# Nanobody mutations against a CRM domain-containing protein from Eubacteriales

Target sequence: MNDASTRGLKGKHKRFLRAMGSGIDPIIQIGKGALAPNVIKQIDDALEARELIKIRVLNNCAEEIDRIAERVASATDAHLIQLIGHVILLYRPSKTKPQIELPN

Starting nanobody, numbered sequentially along the chain: QVQLVESGGGLVQAGGSLRLSCAASRSTFIILAMGWYRQAPGKQRELVADIFSDGFTKYADSVKGRFTIARDNAKNTAYLQMNSLKPEDTAVYYCNAIYRSSGIEELWGQGTQVTVSS

Computed backbone of the complex, before any changes:
């Protein structure tokens, strides 16, 4: 089964992004409404602005955490870098002003 | 500007222990991750263990339960405690660090030979 998080992204790049993510806090929460269109838009805008973000899935979200992580990555065309507990780390380079340089 | 100073390798009998050290010296930069990779002759370099600045650790399946990685943030030093060593652990062990300067940089150590005799 292909993991969307590994498509087109090398393992060393995931490690690099994980290292960057160790210093950031979640900025978006997914709750009872799960991935409603407004939440997807919020995440899409955050990815374009910051490229690397953390999302916290609240306990009142009925969907399975693995399922939510897969759906959000697919819906935003983002790489799933890490899923630990209820925290999802996503990466998508900005379409207009990429900031994060991955090592060769 | 950052330099990695590695130590702790050597020759040991199967079942023995070694402790590797890797210090990121001469830097006020934030070290985001430190870890070890290893390469045996004729094999590809593989991850052994990683530790990130938030405390998260990752291990290769082949070393889980036997190896422990830890870091001392005050000294910018990582330690790999290798217990219950097997001949299959024989390799050159390379320290790797990811740190923040003006950007995000990656640095490799020179490598340390670990030889486990049967």
């Amino acid at each position: 089964m292909n993991d969307a998080s590994t498509r087109g992204l090398k393992g060393k790049h995931k490690r690099f992004l994980r290292a960057m993510g160790s210093g950031i806090d979640p900025i978006i929460q997914i709750g009872k409404g799960a991935l409603a269109p407004n939440v997807i838009k919020q995440i899409d805008d955050a990815l374009e602005a910051r490229e690397l973000i953390k999302i916290r899935v609240l306990n009142n979200c009925a969907e399975e955490i693995d399922r939510i992580a897969e759906r959000v990555a697919s819906a935003t065309d983002a790489h799933l870098i890490q899923l630990i507990g209820h925290v999802i780390l996503l990466y998508r380079p900005s379409k207009t002003k990429p900031q994060i340089e991955l090592p060769n | 500007q950052v330099q990695l100073v590695e130590s702790g390798g050597g020759l040991v009998q199967a079942g023995g222990s070694l402790r590797l050290s890797c210090a990121a010296s001469r830097s006020t930069f934030i070290i985001l991750a430190m870890g070890w990779y290893r390469q045996a002759p004729g094999k590809q370099r593989e991850l052994v263990a990683d530790i990130f600045s938030d405390g998260f650790t990752k291990y290769a399946d082949s070393v889980k339960g036997r190896f422990t990685i830890a870091r001392d943030n005050a000294k910018n030093t990582a330690y790999l405690q290798m217990n219950s060593l097997k001949p299959e652990d024989t390799a050159v062990y390379y320290c790797n660090a990811i740190y923040r300067s003006s950007g995000i940089e990656e640095l490799w150590g020179q490598g340390t030979q670990v030889t486990v005799s049967s």

All structures and binding effects described here are computed, not measured.

## CDR1 and CDR2

Problem: Trial 1 makes M34E in CDR1 of the starting design, which has no reliable modelled pose. What does adding a negative charge do?

Solution: The mutation is predicted to be neutral and is not kept. The pose remains uncertain, so no contacts can explain the result.

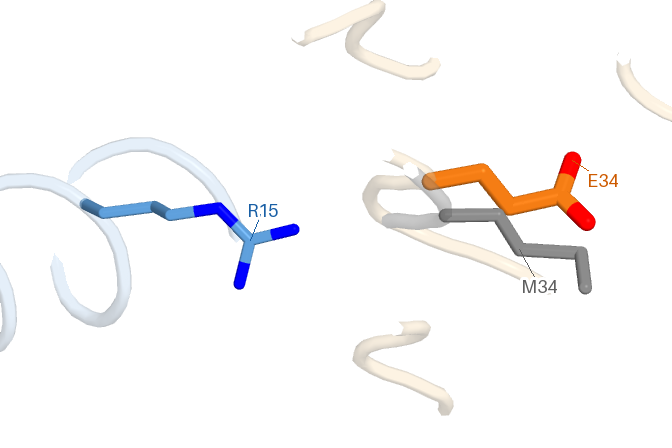
Binder mutation M34E beside target R15, with the old side chain gray, the new one orange and target residues blue. Dashes in these pictures mark polar contacts in a single prediction; the discussion ignores those that don't recur across predictions.

Problem: Trial 2 pairs L32E in CDR1 with S53L in CDR2, where contacts are still undefined. How does the pair fare?

Solution: It is inferior by the score and is dropped. No dependable pose emerges, and neither mutation can be blamed individually.

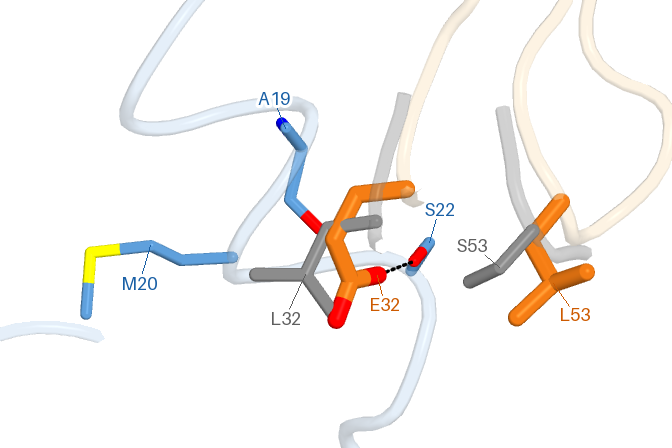
L32E and S53L with target A19, M20 and S22.

Problem: Trial 3 changes only S53, which has no established partner. What follows from S53Y?

Solution: The variant is predicted to bind more tightly and becomes the parent sequence. A credible pose appears, with Y53 against target S22. The broad ring probably supplies packing surface that serine lacks.

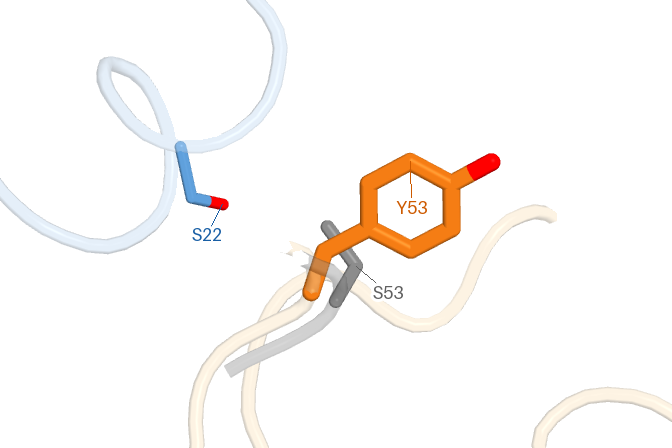
S53Y beside target S22.

Problem: Binder L32 rests on target A19, and its backbone hydrogen-bonds to target S22. How does L32F perform in trial 4?

Solution: It is predicted to impair binding severely and is discarded. The pose becomes unreliable, perhaps because a rigid ring cannot fit where leucine meets the target helix.

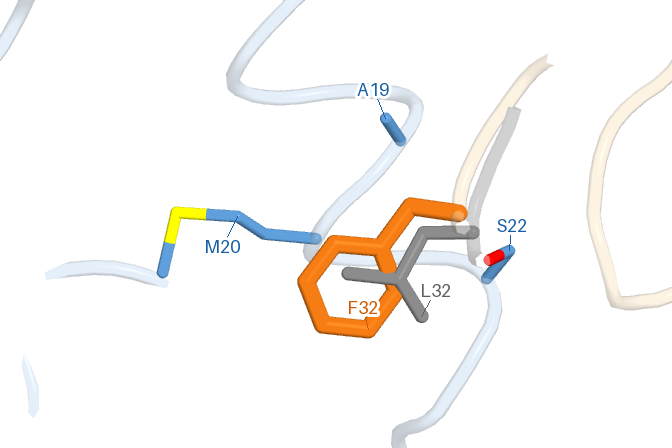
L32F with target A19, M20 and S22.

## CDR2 and CDR3

Problem: Trial 5 combines Y53G with I98P in CDR3. Y53 touches target S22, while I98 lies against target R15, F16 and A19. What happens?

Solution: The pair is far inferior by the score, and the parent sequence stands. No clear pose survives. Glycine removes the ring and proline constrains the backbone, so either could be responsible.

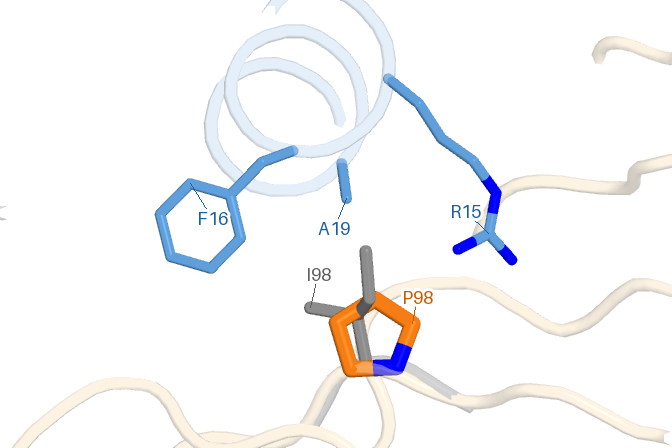
I98P, overlaid on the parent's pose, with target R15, F16 and A19.

Problem: Trial 6 makes K58A and S101G. Binder K58 sits near the similarly charged target R18, and S101 has no consistent partner. What is their joint effect?

Solution: Together they are predicted to boost binding, and both are carried forward. Neither new residue makes a lasting contact. Relief of repulsion from R18 is plausible, but the glycine's contribution cannot be separated out.

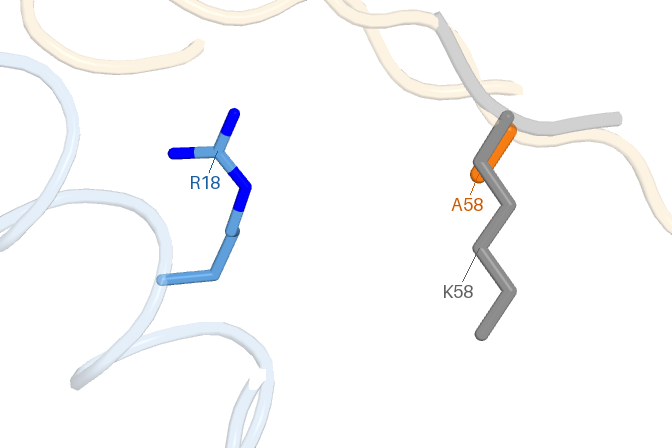
K58A beside target R18.

Problem: Trial 7 reverses the ring's introduction with Y53S, at the position packed against target S22. How does serine compare in this background?

Solution: The variant is predicted to bind much more weakly, so tyrosine stays. S53 hydrogen-bonds to target S22, but the binder's L32 backbone loses its own bond to that residue. A small polar contact seems a poor substitute for the ring's packing.

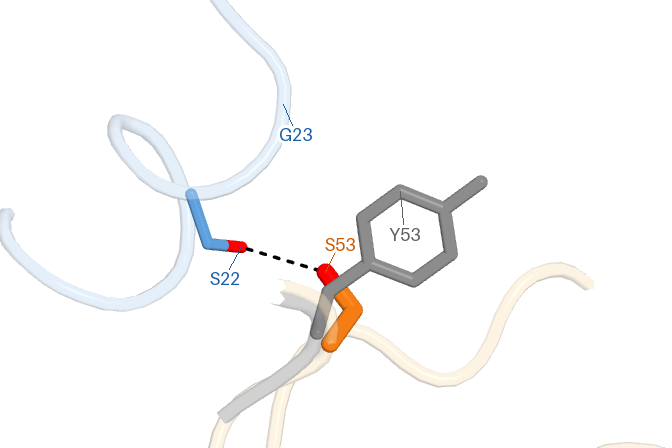
Y53S with target S22 and G23.

Problem: Trial 8 makes N96F and I104R in CDR3. N96 hydrogen-bonds to target R15, and I104 packs against target F16 and M20. What results?

Solution: The combination is predicted to be strongly deleterious and is rejected. The pose is no longer dependable. Phenylalanine cannot replace asparagine's hydrogen bond, and arginine brings charge to a hydrophobic patch; either or both may matter.

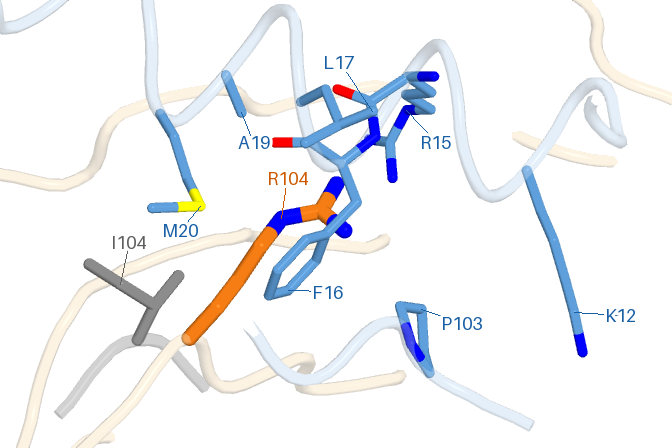
I104R, overlaid on the parent's pose, with target residues including K12, F16, M20 and P103.

## Around the target's helix

Problem: Binder A33 in CDR1 only grazes target R15 and A19. What does the larger side chain of A33L do in trial 9?

Solution: It is predicted to diminish binding sharply, and alanine stays. The model finds no convincing pose, suggesting that this light contact leaves little spare room.

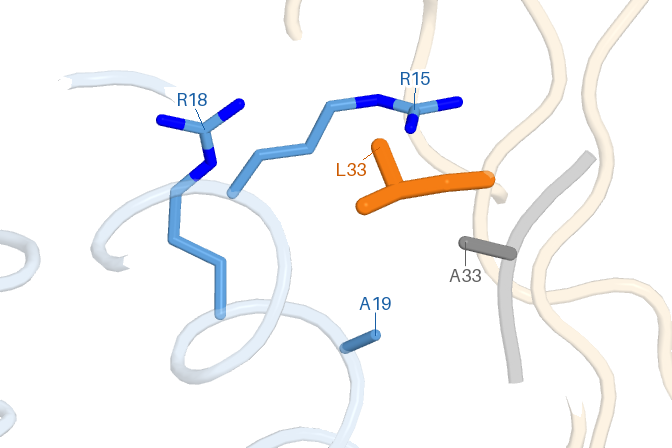
A33L with target R15, R18 and A19.

Problem: Binder R100 in CDR3 just brushes target M20. How does R100Q fare in trial 10?

Solution: This mutation is predicted to improve binding and joins the parent sequence. Q100 also just brushes M20, but binder I104 now reaches target P103, and binder E106 packs on target F16. Removing a positive charge may help the loop settle against this basic surface.

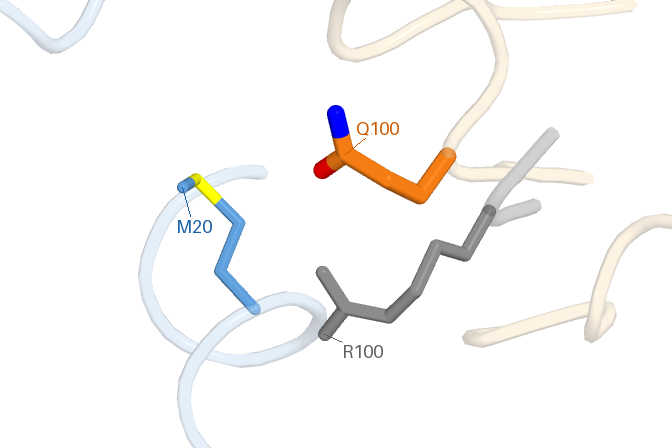
R100Q beside target M20.

Problem: Binder F52 in CDR2 lies across target R15, R18 and A19. What comes of F52R in trial 11?

Solution: The variant is far inferior by the score and is set aside. Its pose is uncertain. The likely cost is twofold: a flat packing surface disappears, and a positive charge arrives beside two target arginines.

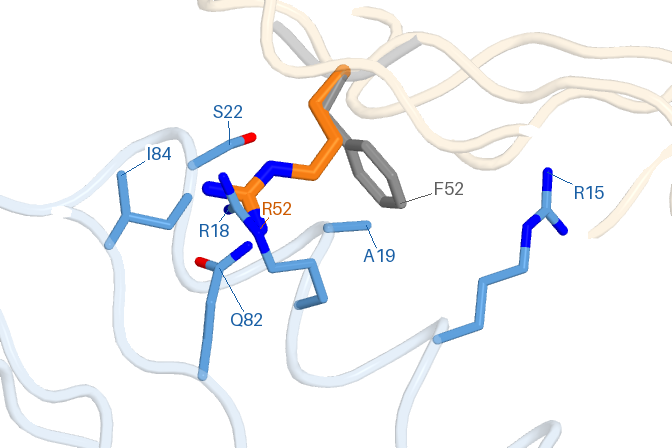
F52R, overlaid on the parent's pose, with target residues including R15, R18 and A19.

Problem: Trial 12 makes I98T alone, at the CDR3 residue touching target R15, F16 and A19. What does a smaller, polar side chain do?

Solution: It is predicted to impair binding greatly, so isoleucine remains. T98 hydrogen-bonds to R15 and still touches A19, but leaves F16. Binder Y37, I104 and E106 also lose packing on target R15, P103 and F16, respectively. Isoleucine's hydrophobic bulk appears to support the surrounding interface.

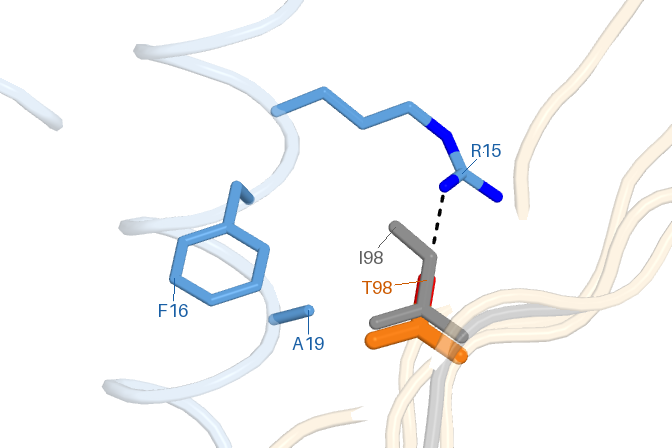
I98T with target R15, F16 and A19.

Problem: Binder E106 in CDR3 forms a salt bridge with target R15 and packs on target F16. What is the effect of E106G in trial 13?

Solution: The mutation is predicted to be beneficial and is adopted. G106 has no stable contact, but binder I104 gains target K12 and H13, and binder E105 forms a salt bridge with K12. Meanwhile, I98 loses packing on target R15, and I104 on target M20. Glycine's flexibility may allow a rearrangement worth more than the contacts surrendered.

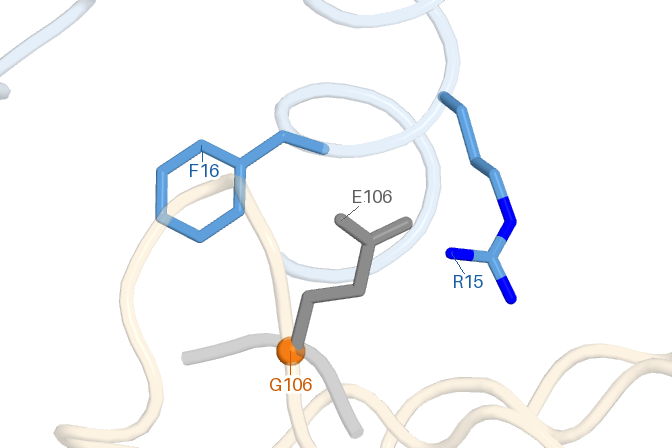
E106G with target R15 and F16.

## CDR2 and CDR1

Problem: Binder D54 in CDR2 sits against target S22. How does D54T compare in trial 14?

Solution: It is predicted to bind far more weakly and is not retained. T54 still touches S22, and binder I98 regains target R15, so the contacts do not explain the drop. Aspartate's charge or its influence on loop shape may matter.

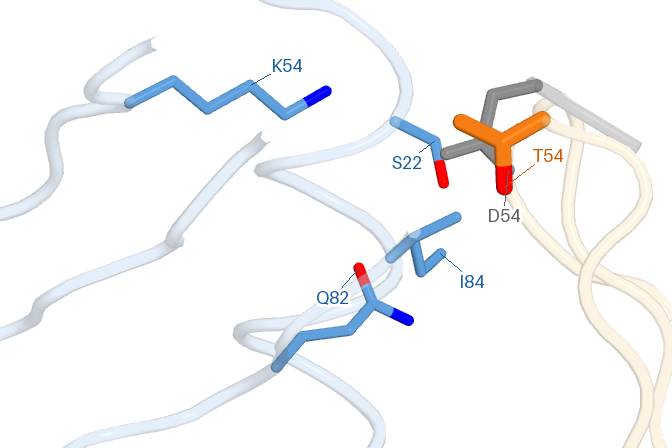
D54T with target S22, K54, Q82 and I84.

Problem: Binder G35 in CDR1 makes only glancing contact with target R15. What happens with G35W in trial 15?

Solution: Tryptophan is predicted to be highly deleterious, and glycine stays. No trustworthy pose remains, probably because the large ring crowds the space that R15 occupies.

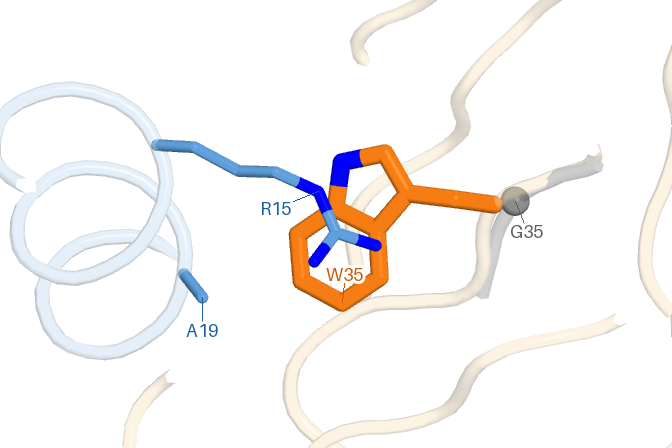
G35W, overlaid on the parent's pose, with target R15 and A19.

Problem: Trial 16 makes L32P, at the binder residue that packs on target A19 and bonds to target S22 through its backbone. What does proline do?

Solution: It is predicted to diminish binding, so leucine is kept. P32 touches target A19 and M20, and binder A33, Y53 and I98 gain packing on target A19, G23 and R15, respectively. However, the backbone bond to S22 disappears, as does binder Y37's hydrogen bond to R15. Those losses seem to outweigh the added packing.

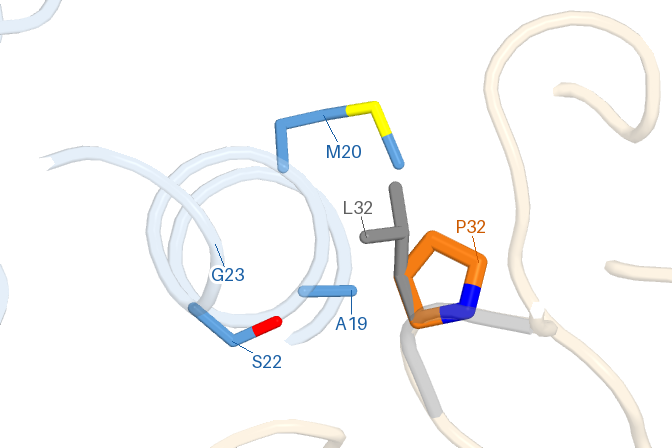
L32P with target A19, M20, S22 and G23.

## What the target wants

The best design comes from trial 13. It carries S53Y, K58A, R100Q, S101G and E106G, and is far superior to the start by the score, with a confidently predicted interface.

Final sequence: QVQLVESGGGLVQAGGSLRLSCAASRSTFIILAMGWYRQAPGKQRELVADIFYDGFTAYADSVKGRFTIARDNAKNTAYLQMNSLKPEDTAVYYCNAIYQGSGIEGLWGQGTQVTVSS

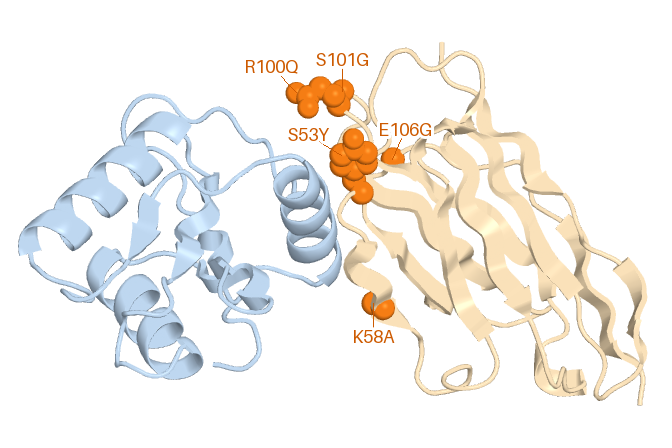
The final complex, with the target pale blue, the binder pale orange and side chains that differ from the start as orange spheres.

The predictions favor surrounding target R15 with polar partners: a salt bridge from binder D50 and hydrogen bonds from N96 and framework Y37. Binder E105 adds a salt bridge to target K12.

They also favor hydrophobic cover along the target helix. Binder L32 meets A19 and bonds through its backbone to S22, F52 spans R15, R18 and A19, and I98 covers F16 and A19. Binder I104 reaches target K12, H13, F16, L102 and P103, while F56 contacts target R18 and I84. Beside target S22, the preferred binder residues are aromatic Y53 and acidic D54.

On the binder, the predictions argue against bulk at 33 and 35, phenylalanine or proline at 32, threonine at 98, and positive charge at 52, 100 and possibly 58. They favor glycine at 106, even at the price of a salt bridge.